Sequence changes in a minibinder against a putative hydrolase

The target is a putative hydrolase from Gammaproteobacteria.

Target sequence: MFVLDPRLQKDTILIGRFPLCQVLLMNDKRYPWVILVPAHNDVYEYYHLSEEDQGQLMKESAMVSQKMADHFSAKSMNIAALGNVVPQLHQHHICRYADDPAWPGPVWGHSPAVVYESDELEVRVKELQSIFGSHFIADLEAEEDVENNTYW

Starting binder sequence: SEKARVLRRMQIALFYIRRAIRDLDAEDAEKAWKVIESIGLPEEVQGKFAEMYEKVKELFKKAENDPEARKELRKMLQEMKKALREVARKVRAQ

The two are predicted to dock like this:
Amino acid sequence: MFVLDPRLQKDTILIGRFPLCQVLLMNDKRYPWVILVPAHNDVYEYYHLSEEDQGQLMKESAMVSQKMADHFSAKSMNIAALGNVVPQLHQHHICRYADDPAWPGPVWGHSPAVVYESDELEVRVKELQSIFGSHFIADLEAEEDVENNTYW
Amino acid sequence: SEKARVLRRMQIALFYIRRAIRDLDAEDAEKAWKVIESIGLPEEVQGKFAEMYEKVKELFKKAENDPEARKELRKMLQEMKKALREVARKVRAQ
């Protein structure tokens, strides 16, 4: 059974999944910010994934990036995996703007997150669940098995 | 849809419960309860969560200086989490 790292769970909400990845929303309303976590245990680096899964991760990342950039009118997408604190492989996808708080620097280390209120969180989750296309399953329960595992 | 709205609110409540368990944080527990309250669950089900939350509030008052109260608090929050997941499973099955 796949286990999401508790440190990721603290500051994110599961909004659904693709065939390979669980999809998390970061609780920082200053940026539209989604994290993909390949749903395999003991994956810390990209090379721990099979070549097929590496390809699928890139496809899911590209899909998320395109849908977010289009919907949120991002100037740029920032994509990164930072494994020093949470070793479980998790890839960030962050919409960036010329007037965002950290521009032109990375968001990490700039300033404290501004958390969503619960009603704002509901709106953002619904919004994201609507844009990721037919391969996305809006499953709000991380530990349940899902029948839709078709890679594209 | 109404089903999708209910499930979203359940996941948001679960998010706050998980945070409350990890840090034993009363503010997160209160946020979880407010979200649960907003779902519009049947009166019997809502009442059970309300009873759990009242006990959680009492335990938070004790937990600062009482290791046994902290243990019971974590157990009660886990019970709330489990109960909410069970309700979500039933909603999905409808």

All structures and binding outcomes described here are computed predictions, and none has been measured.

Step 1. With F15M in its first helix, the binder is predicted to bind the target more loosely than the starting design. The change trades a rigid aromatic ring for a flexible, sulfur-containing chain. Neither design can be placed reliably on the target, so contacts cannot explain the difference. The starting design remains the running best.

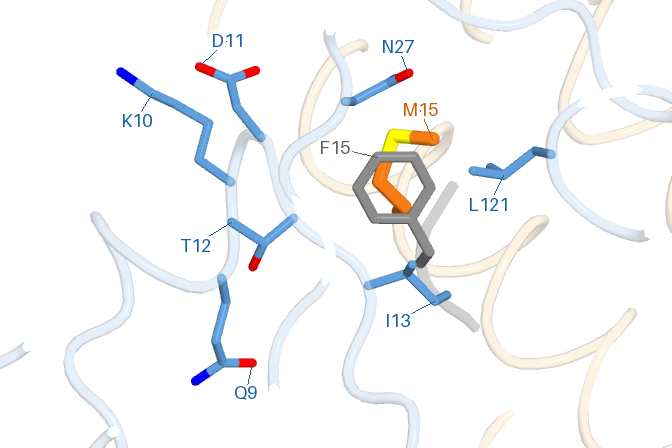
F15M, with the old side chain in gray, the new one in orange, and target residues including T12, I13, N27 and L121 in blue. These views use one predicted model apiece and draw its polar contacts as dashes; the text goes by what most predictions agree on, which may be fewer bonds.

Step 2. The change assessed is L7Y, and the predicted verdict is a loss. A leucine in the binder's first helix gives way to a larger aromatic residue with a polar hydroxyl. The binding geometry is uncertain both before and after, which leaves the cause open, and the change is dropped.

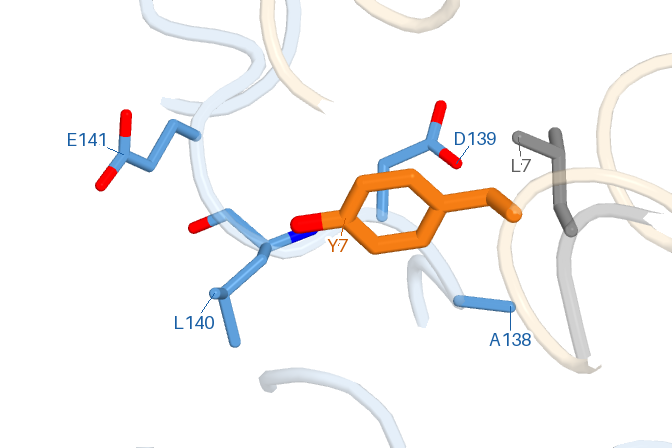
L7Y, shown with target residues A138, D139, L140 and E141.

Step 3. Should the binder carry R8K, its affinity for the target is expected to fall. Lysine keeps the positive charge at this first-helix position but carries it on a small amine instead of a broad guanidinium group. Again there is no dependable complex to interpret, and the starting design stands.

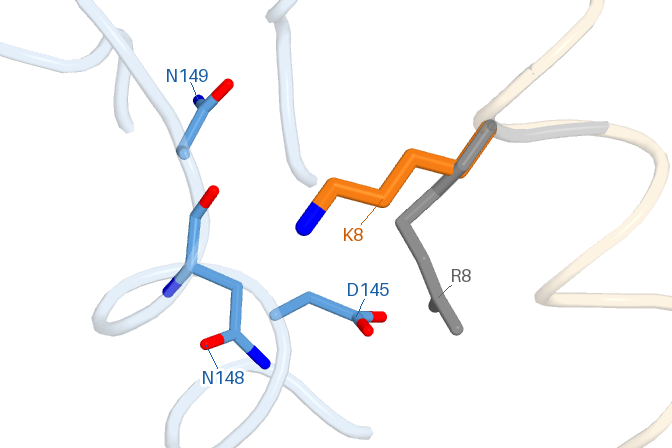
R8K, with the old binder laid onto the new pose and target residues D145, N148 and N149 drawn.

Step 4. With Q11L in place, the binder is predicted to bind the target more tightly. A well-defined complex appears for the first time, with binder L11, in the first helix, resting against L140 in a target loop. Pairing two leucines could shield nonpolar surface from water, although the old glutamine has no reliable contacts for comparison. Q11L is carried forward as the running best.

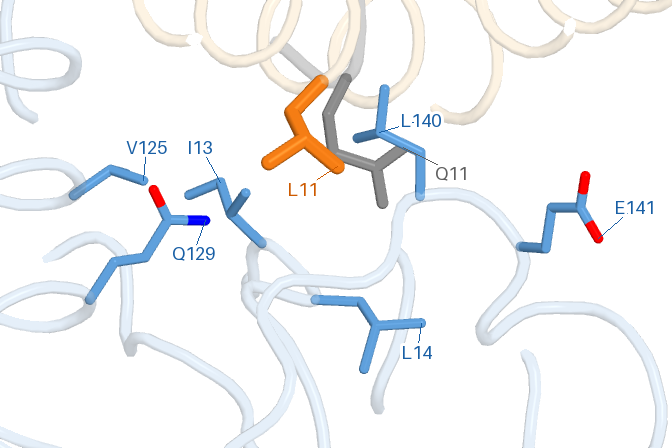
Q11L, shown with target residues I13, L14, V125, Q129, L140 and E141.

Step 5. For R5K/I12Y/F15G, the computed verdict is a large loss. All three positions lie in the binder's first helix. In the running best, binder R5 only grazes target E122, binder I12 lies against target L121 and E122, and binder F15 nestles among target T12, I13, N27 and L121. The variant has no clear placement on the target. Glycine removes a well-connected ring and tends to destabilize helices, while tyrosine may crowd the space that isoleucine occupies, but the loss cannot be assigned to any one change. The set is discarded.

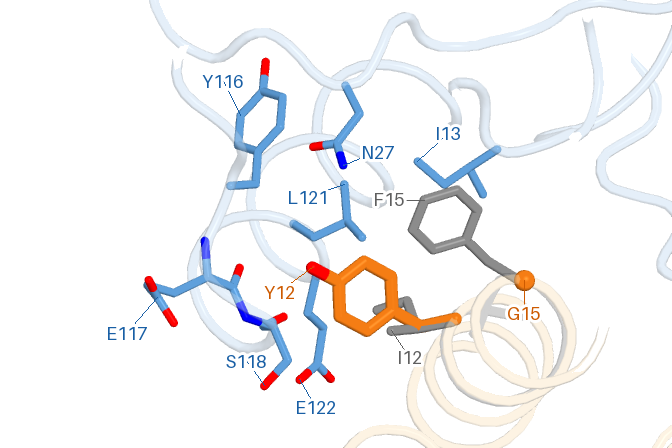
F15G and I12Y, with the variant laid onto the earlier design's pose beside target residues including I13, N27, S118, L121 and E122.

Step 6. If the binder carries R89A, its predicted affinity holds about steady. Binder R89, in the fourth helix, makes only marginal contact with target E141, as does the alanine that replaces it. Despite their opposite charges, the arginine and glutamate seem to contribute little as a pair in this design. The running best keeps R89.

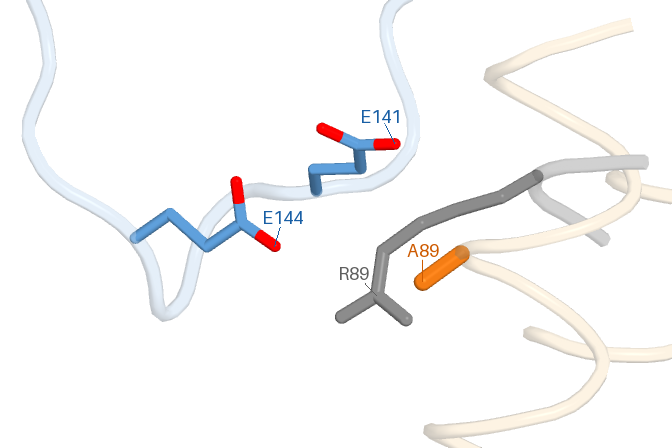
R89A, shown with target residues E141 and E144.

Step 7. When F15M is made again, now alongside L11, the binder is predicted to bind far more loosely. Binder F15 spans target T12 and I13 in a strand, N27 in a loop and L121 in a helix, and with methionine the complex is no longer well defined. Because methionine is also hydrophobic, the site probably depends on the breadth and rigidity of the ring as well as its nonpolar character. F15 stays.

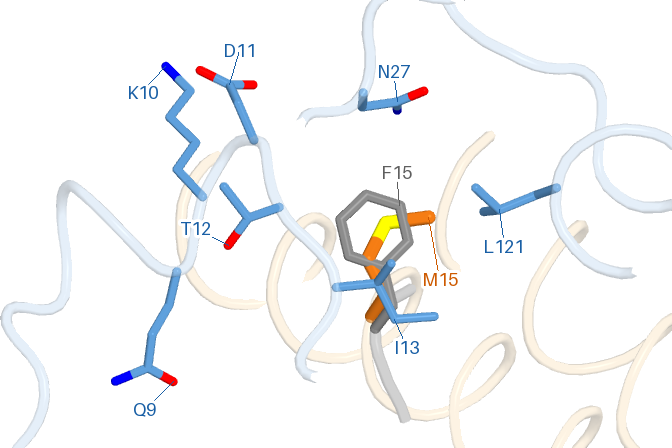
F15M in the binder carrying L11, shown with target residues including T12, I13, N27 and L121.

Step 8. The set assessed is R8M/F15R/R89K, and the predicted verdict is a large loss. Beforehand, binder R8 lies along target V125, K126 and Q129, binder F15 occupies its site by target I13 and L121, and binder R89 skims target E141. Afterward, no contact can be assigned with confidence. Putting a charge in the phenylalanine's partly nonpolar site is a plausible cause, given the sensitivity seen in step 7, but the three changes are not separated here. None is kept.

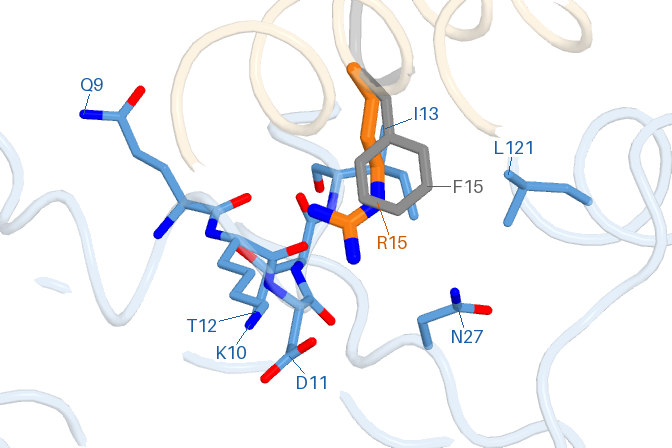
F15R, with the variant laid onto the earlier design's pose among target residues including D11, T12, I13, N27 and L121.

Step 9. Should the binder carry R8F, its affinity is expected to fall sharply. Binder R8 meets V125, K126 and Q129 on a target helix, which brings its positive charge close to that of the lysine. Phenylalanine removes this pairing of like charges, yet the variant cannot be positioned reliably. The ring may be too bulky or too rigid for the gap between the two helices. The running best is unchanged.

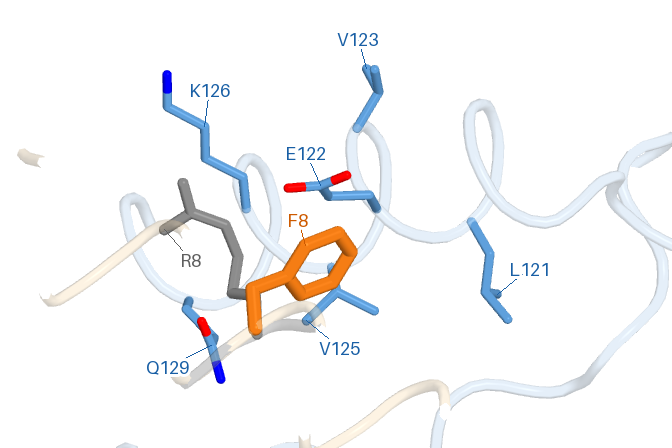
R8F, with the variant laid onto the earlier design's pose next to target residues including E122, V125, K126 and Q129.

Step 10. Once R8I is introduced, the binder is predicted to bind the target far more tightly. Binder I8 keeps the contacts with target V125 and K126, gives up target Q129 and picks up target E122, and it brings no positive charge near the lysine. A compact, branched side chain probably suits the valine and the nonpolar stems of its charged neighbors. This reading fits the earlier single changes, since lysine retains the charge and phenylalanine removes it but has a much broader shape. The running best now carries R8I/Q11L.

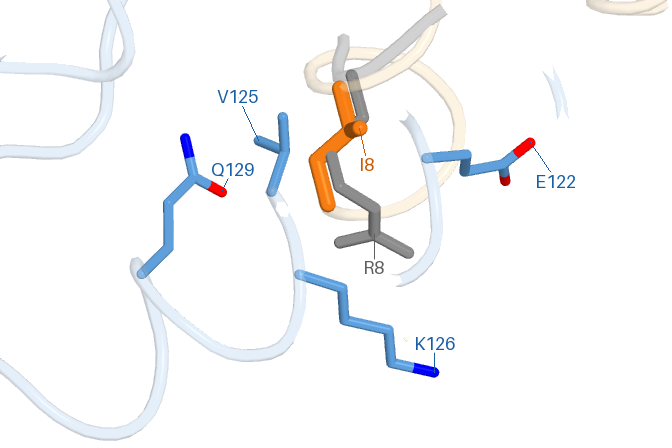
R8I, shown with target residues E122, V125, K126 and Q129.

Step 11. For R5H, the modelled verdict is a loss. Binder R5 only brushes target E122, whereas the histidine sits against target K126 and forms a hydrogen bond with it. Elsewhere, however, salt bridges disappear between binder R89 and target E144 and between binder R92 and target E141. The new local contact may come with a shift that costs more at the binder's fourth helix than it gains at the first. R5 is retained.

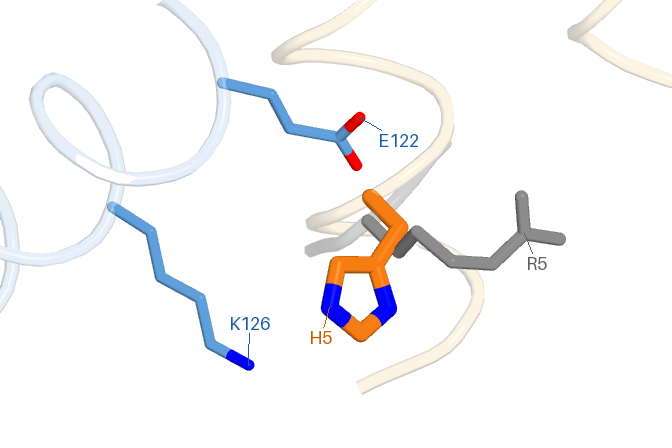
R5H, shown with target residues E122 and K126.

Step 12. If the binder carries M10A/R18N/R22Y, all in its first helix, its predicted affinity rises. Binder position 10 stays at the fringe of target L140 as either methionine or alanine. Binder R18 makes glancing contacts with target Q9, T12 and L14, while the shorter N18 settles against Q9. Binder R22 lies on target K10, and Y22 extends that contact to target P6 and R7.

Broader coverage of this target helix, with less positive charge near its R7 and K10, may explain the gain, although no single change can be credited. The salt bridge from binder R89 to target E144 is lost here too, so a better prediction does not require it. All three changes join the running best.

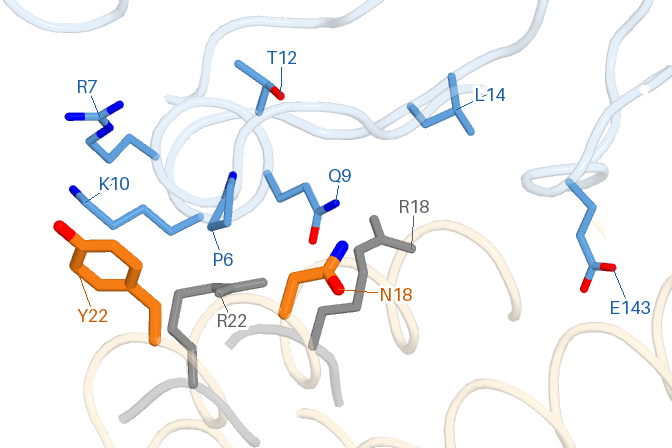
R22Y and R18N, shown with target residues including P6, R7, Q9 and K10.

Step 13. With F15I in place, the binder is predicted to bind far more loosely. In the running best, binder F15 contacts target D11 as well as T12, I13, N27 and L121, and the isoleucine variant has no settled binding geometry. The shorter, branched side chain presumably cannot span the same surface. As with methionine, hydrophobicity alone appears insufficient, even with the rest of the interface improved. F15 is kept.

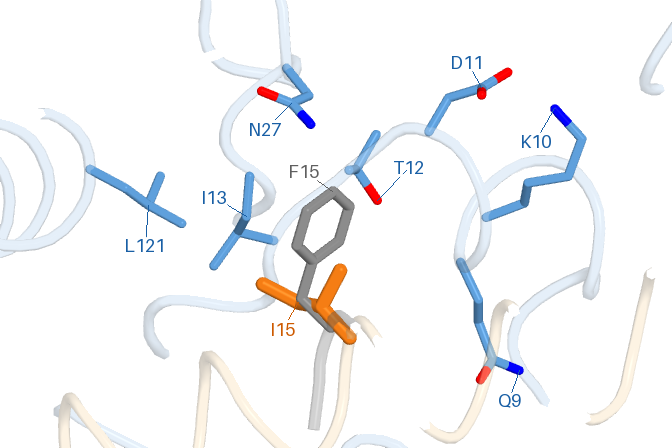
F15I, shown with target residues including D11, T12, I13, N27 and L121.

Step 14. The change assessed is the reversion L11Q, and the predicted verdict is neutral. Binder L11 rests on target I15 and L140. Glutamine keeps the I15 contact, loses L140, and forms hydrogen bonds with target Q129 and the backbone of target L14. These polar contacts may offset the lost nonpolar one. The leucine that helps in step 4 thus seems to matter less once the later changes support the interface. The running best keeps L11.

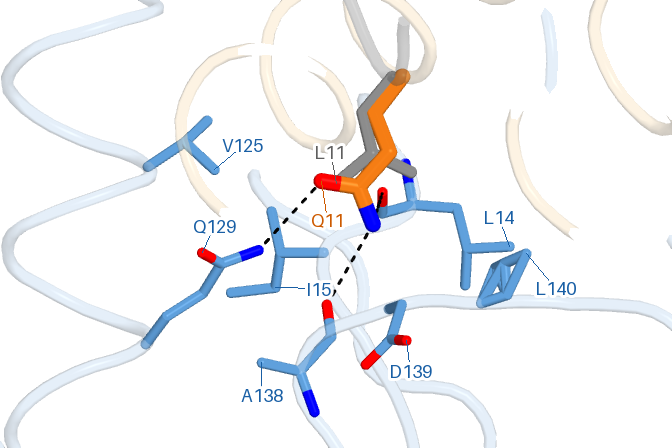
L11Q, shown with target residues including L14, I15, Q129 and L140.

Step 15. Should the binder carry E51G, its affinity is expected to stay about the same. The position lies in the binder's third helix and makes no persistent contact with the target as either residue. A contact appears elsewhere, between binder L14 and target L140, but brings no evident benefit. The change is not carried forward.

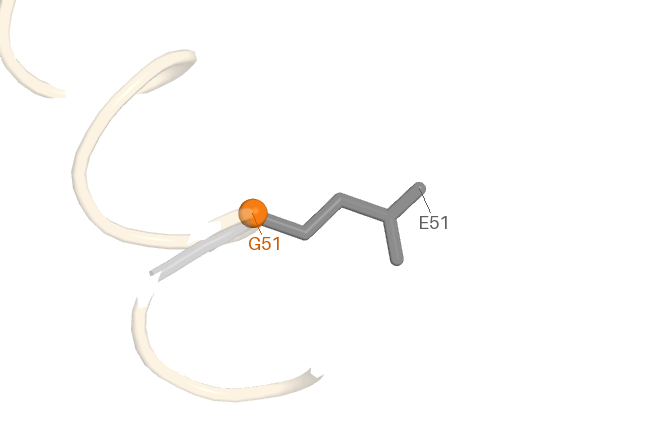
E51G, with no target residue close enough to be drawn.

The best design overall is the one reached in step 12, which differs from the start by R8I/M10A/Q11L/R18N/R22Y. It is predicted to bind far better than the starting design, and its interface is modelled with confidence.

Final binder sequence: SEKARVLIRALIALFYINRAIYDLDAEDAEKAWKVIESIGLPEEVQGKFAEMYEKVKELFKKAENDPEARKELRKMLQEMKKALREVARKVRAQ

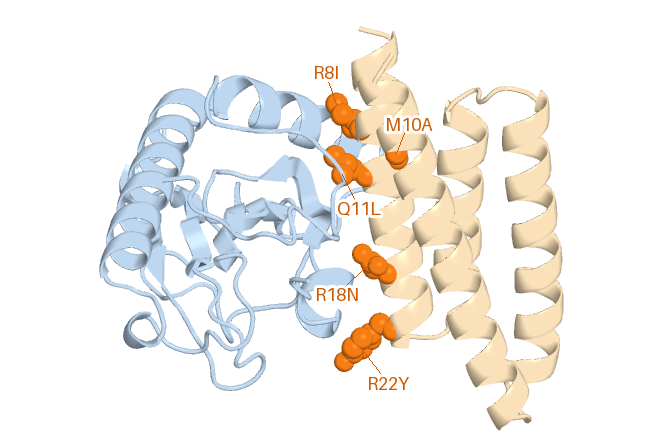
The whole final complex, with the target in pale blue, the binder in pale orange and the side chains that differ from the start as orange spheres.

Against this target, the predictions favor an interface carried mainly by the binder's first helix, with the clearest preferences at positions 15 and 8. Position 15 calls for phenylalanine, whose ring spans target D11, T12, I13, N27 and L121. Position 8 favors a compact nonpolar side chain, isoleucine, against target E122, V125 and K126. At position 11, leucine helps establish the complex and lies on target I15 and L140, though a hydrogen-bonding glutamine serves about as well in the final design. Binder N18 and Y22 cover the target helix from P6 to K10 and are favored as a set with A10.

Other binder residues support the modelled interface without having been changed individually. Binder R9 and R19 form salt bridges with target E122 and D11, respectively, and R19 also forms a hydrogen bond with the backbone of target K10. Binder I12 meets target L121 and E122, and binder Y16 meets target S118. From the fourth helix, binder A88 and R92 reach the target loop at L140 and D139.

The predictions disfavor replacing binder F15: methionine and isoleucine fare worse on their own, as do the sets containing glycine or arginine there. They also disfavor a positive charge or a bulky ring at binder position 8, histidine at position 5 and, in the starting design at least, tyrosine at position 7. At positions 8 and 15 the preference appears to be for shape as much as hydrophobicity, since the residue favored at either one gives a large predicted loss at the other.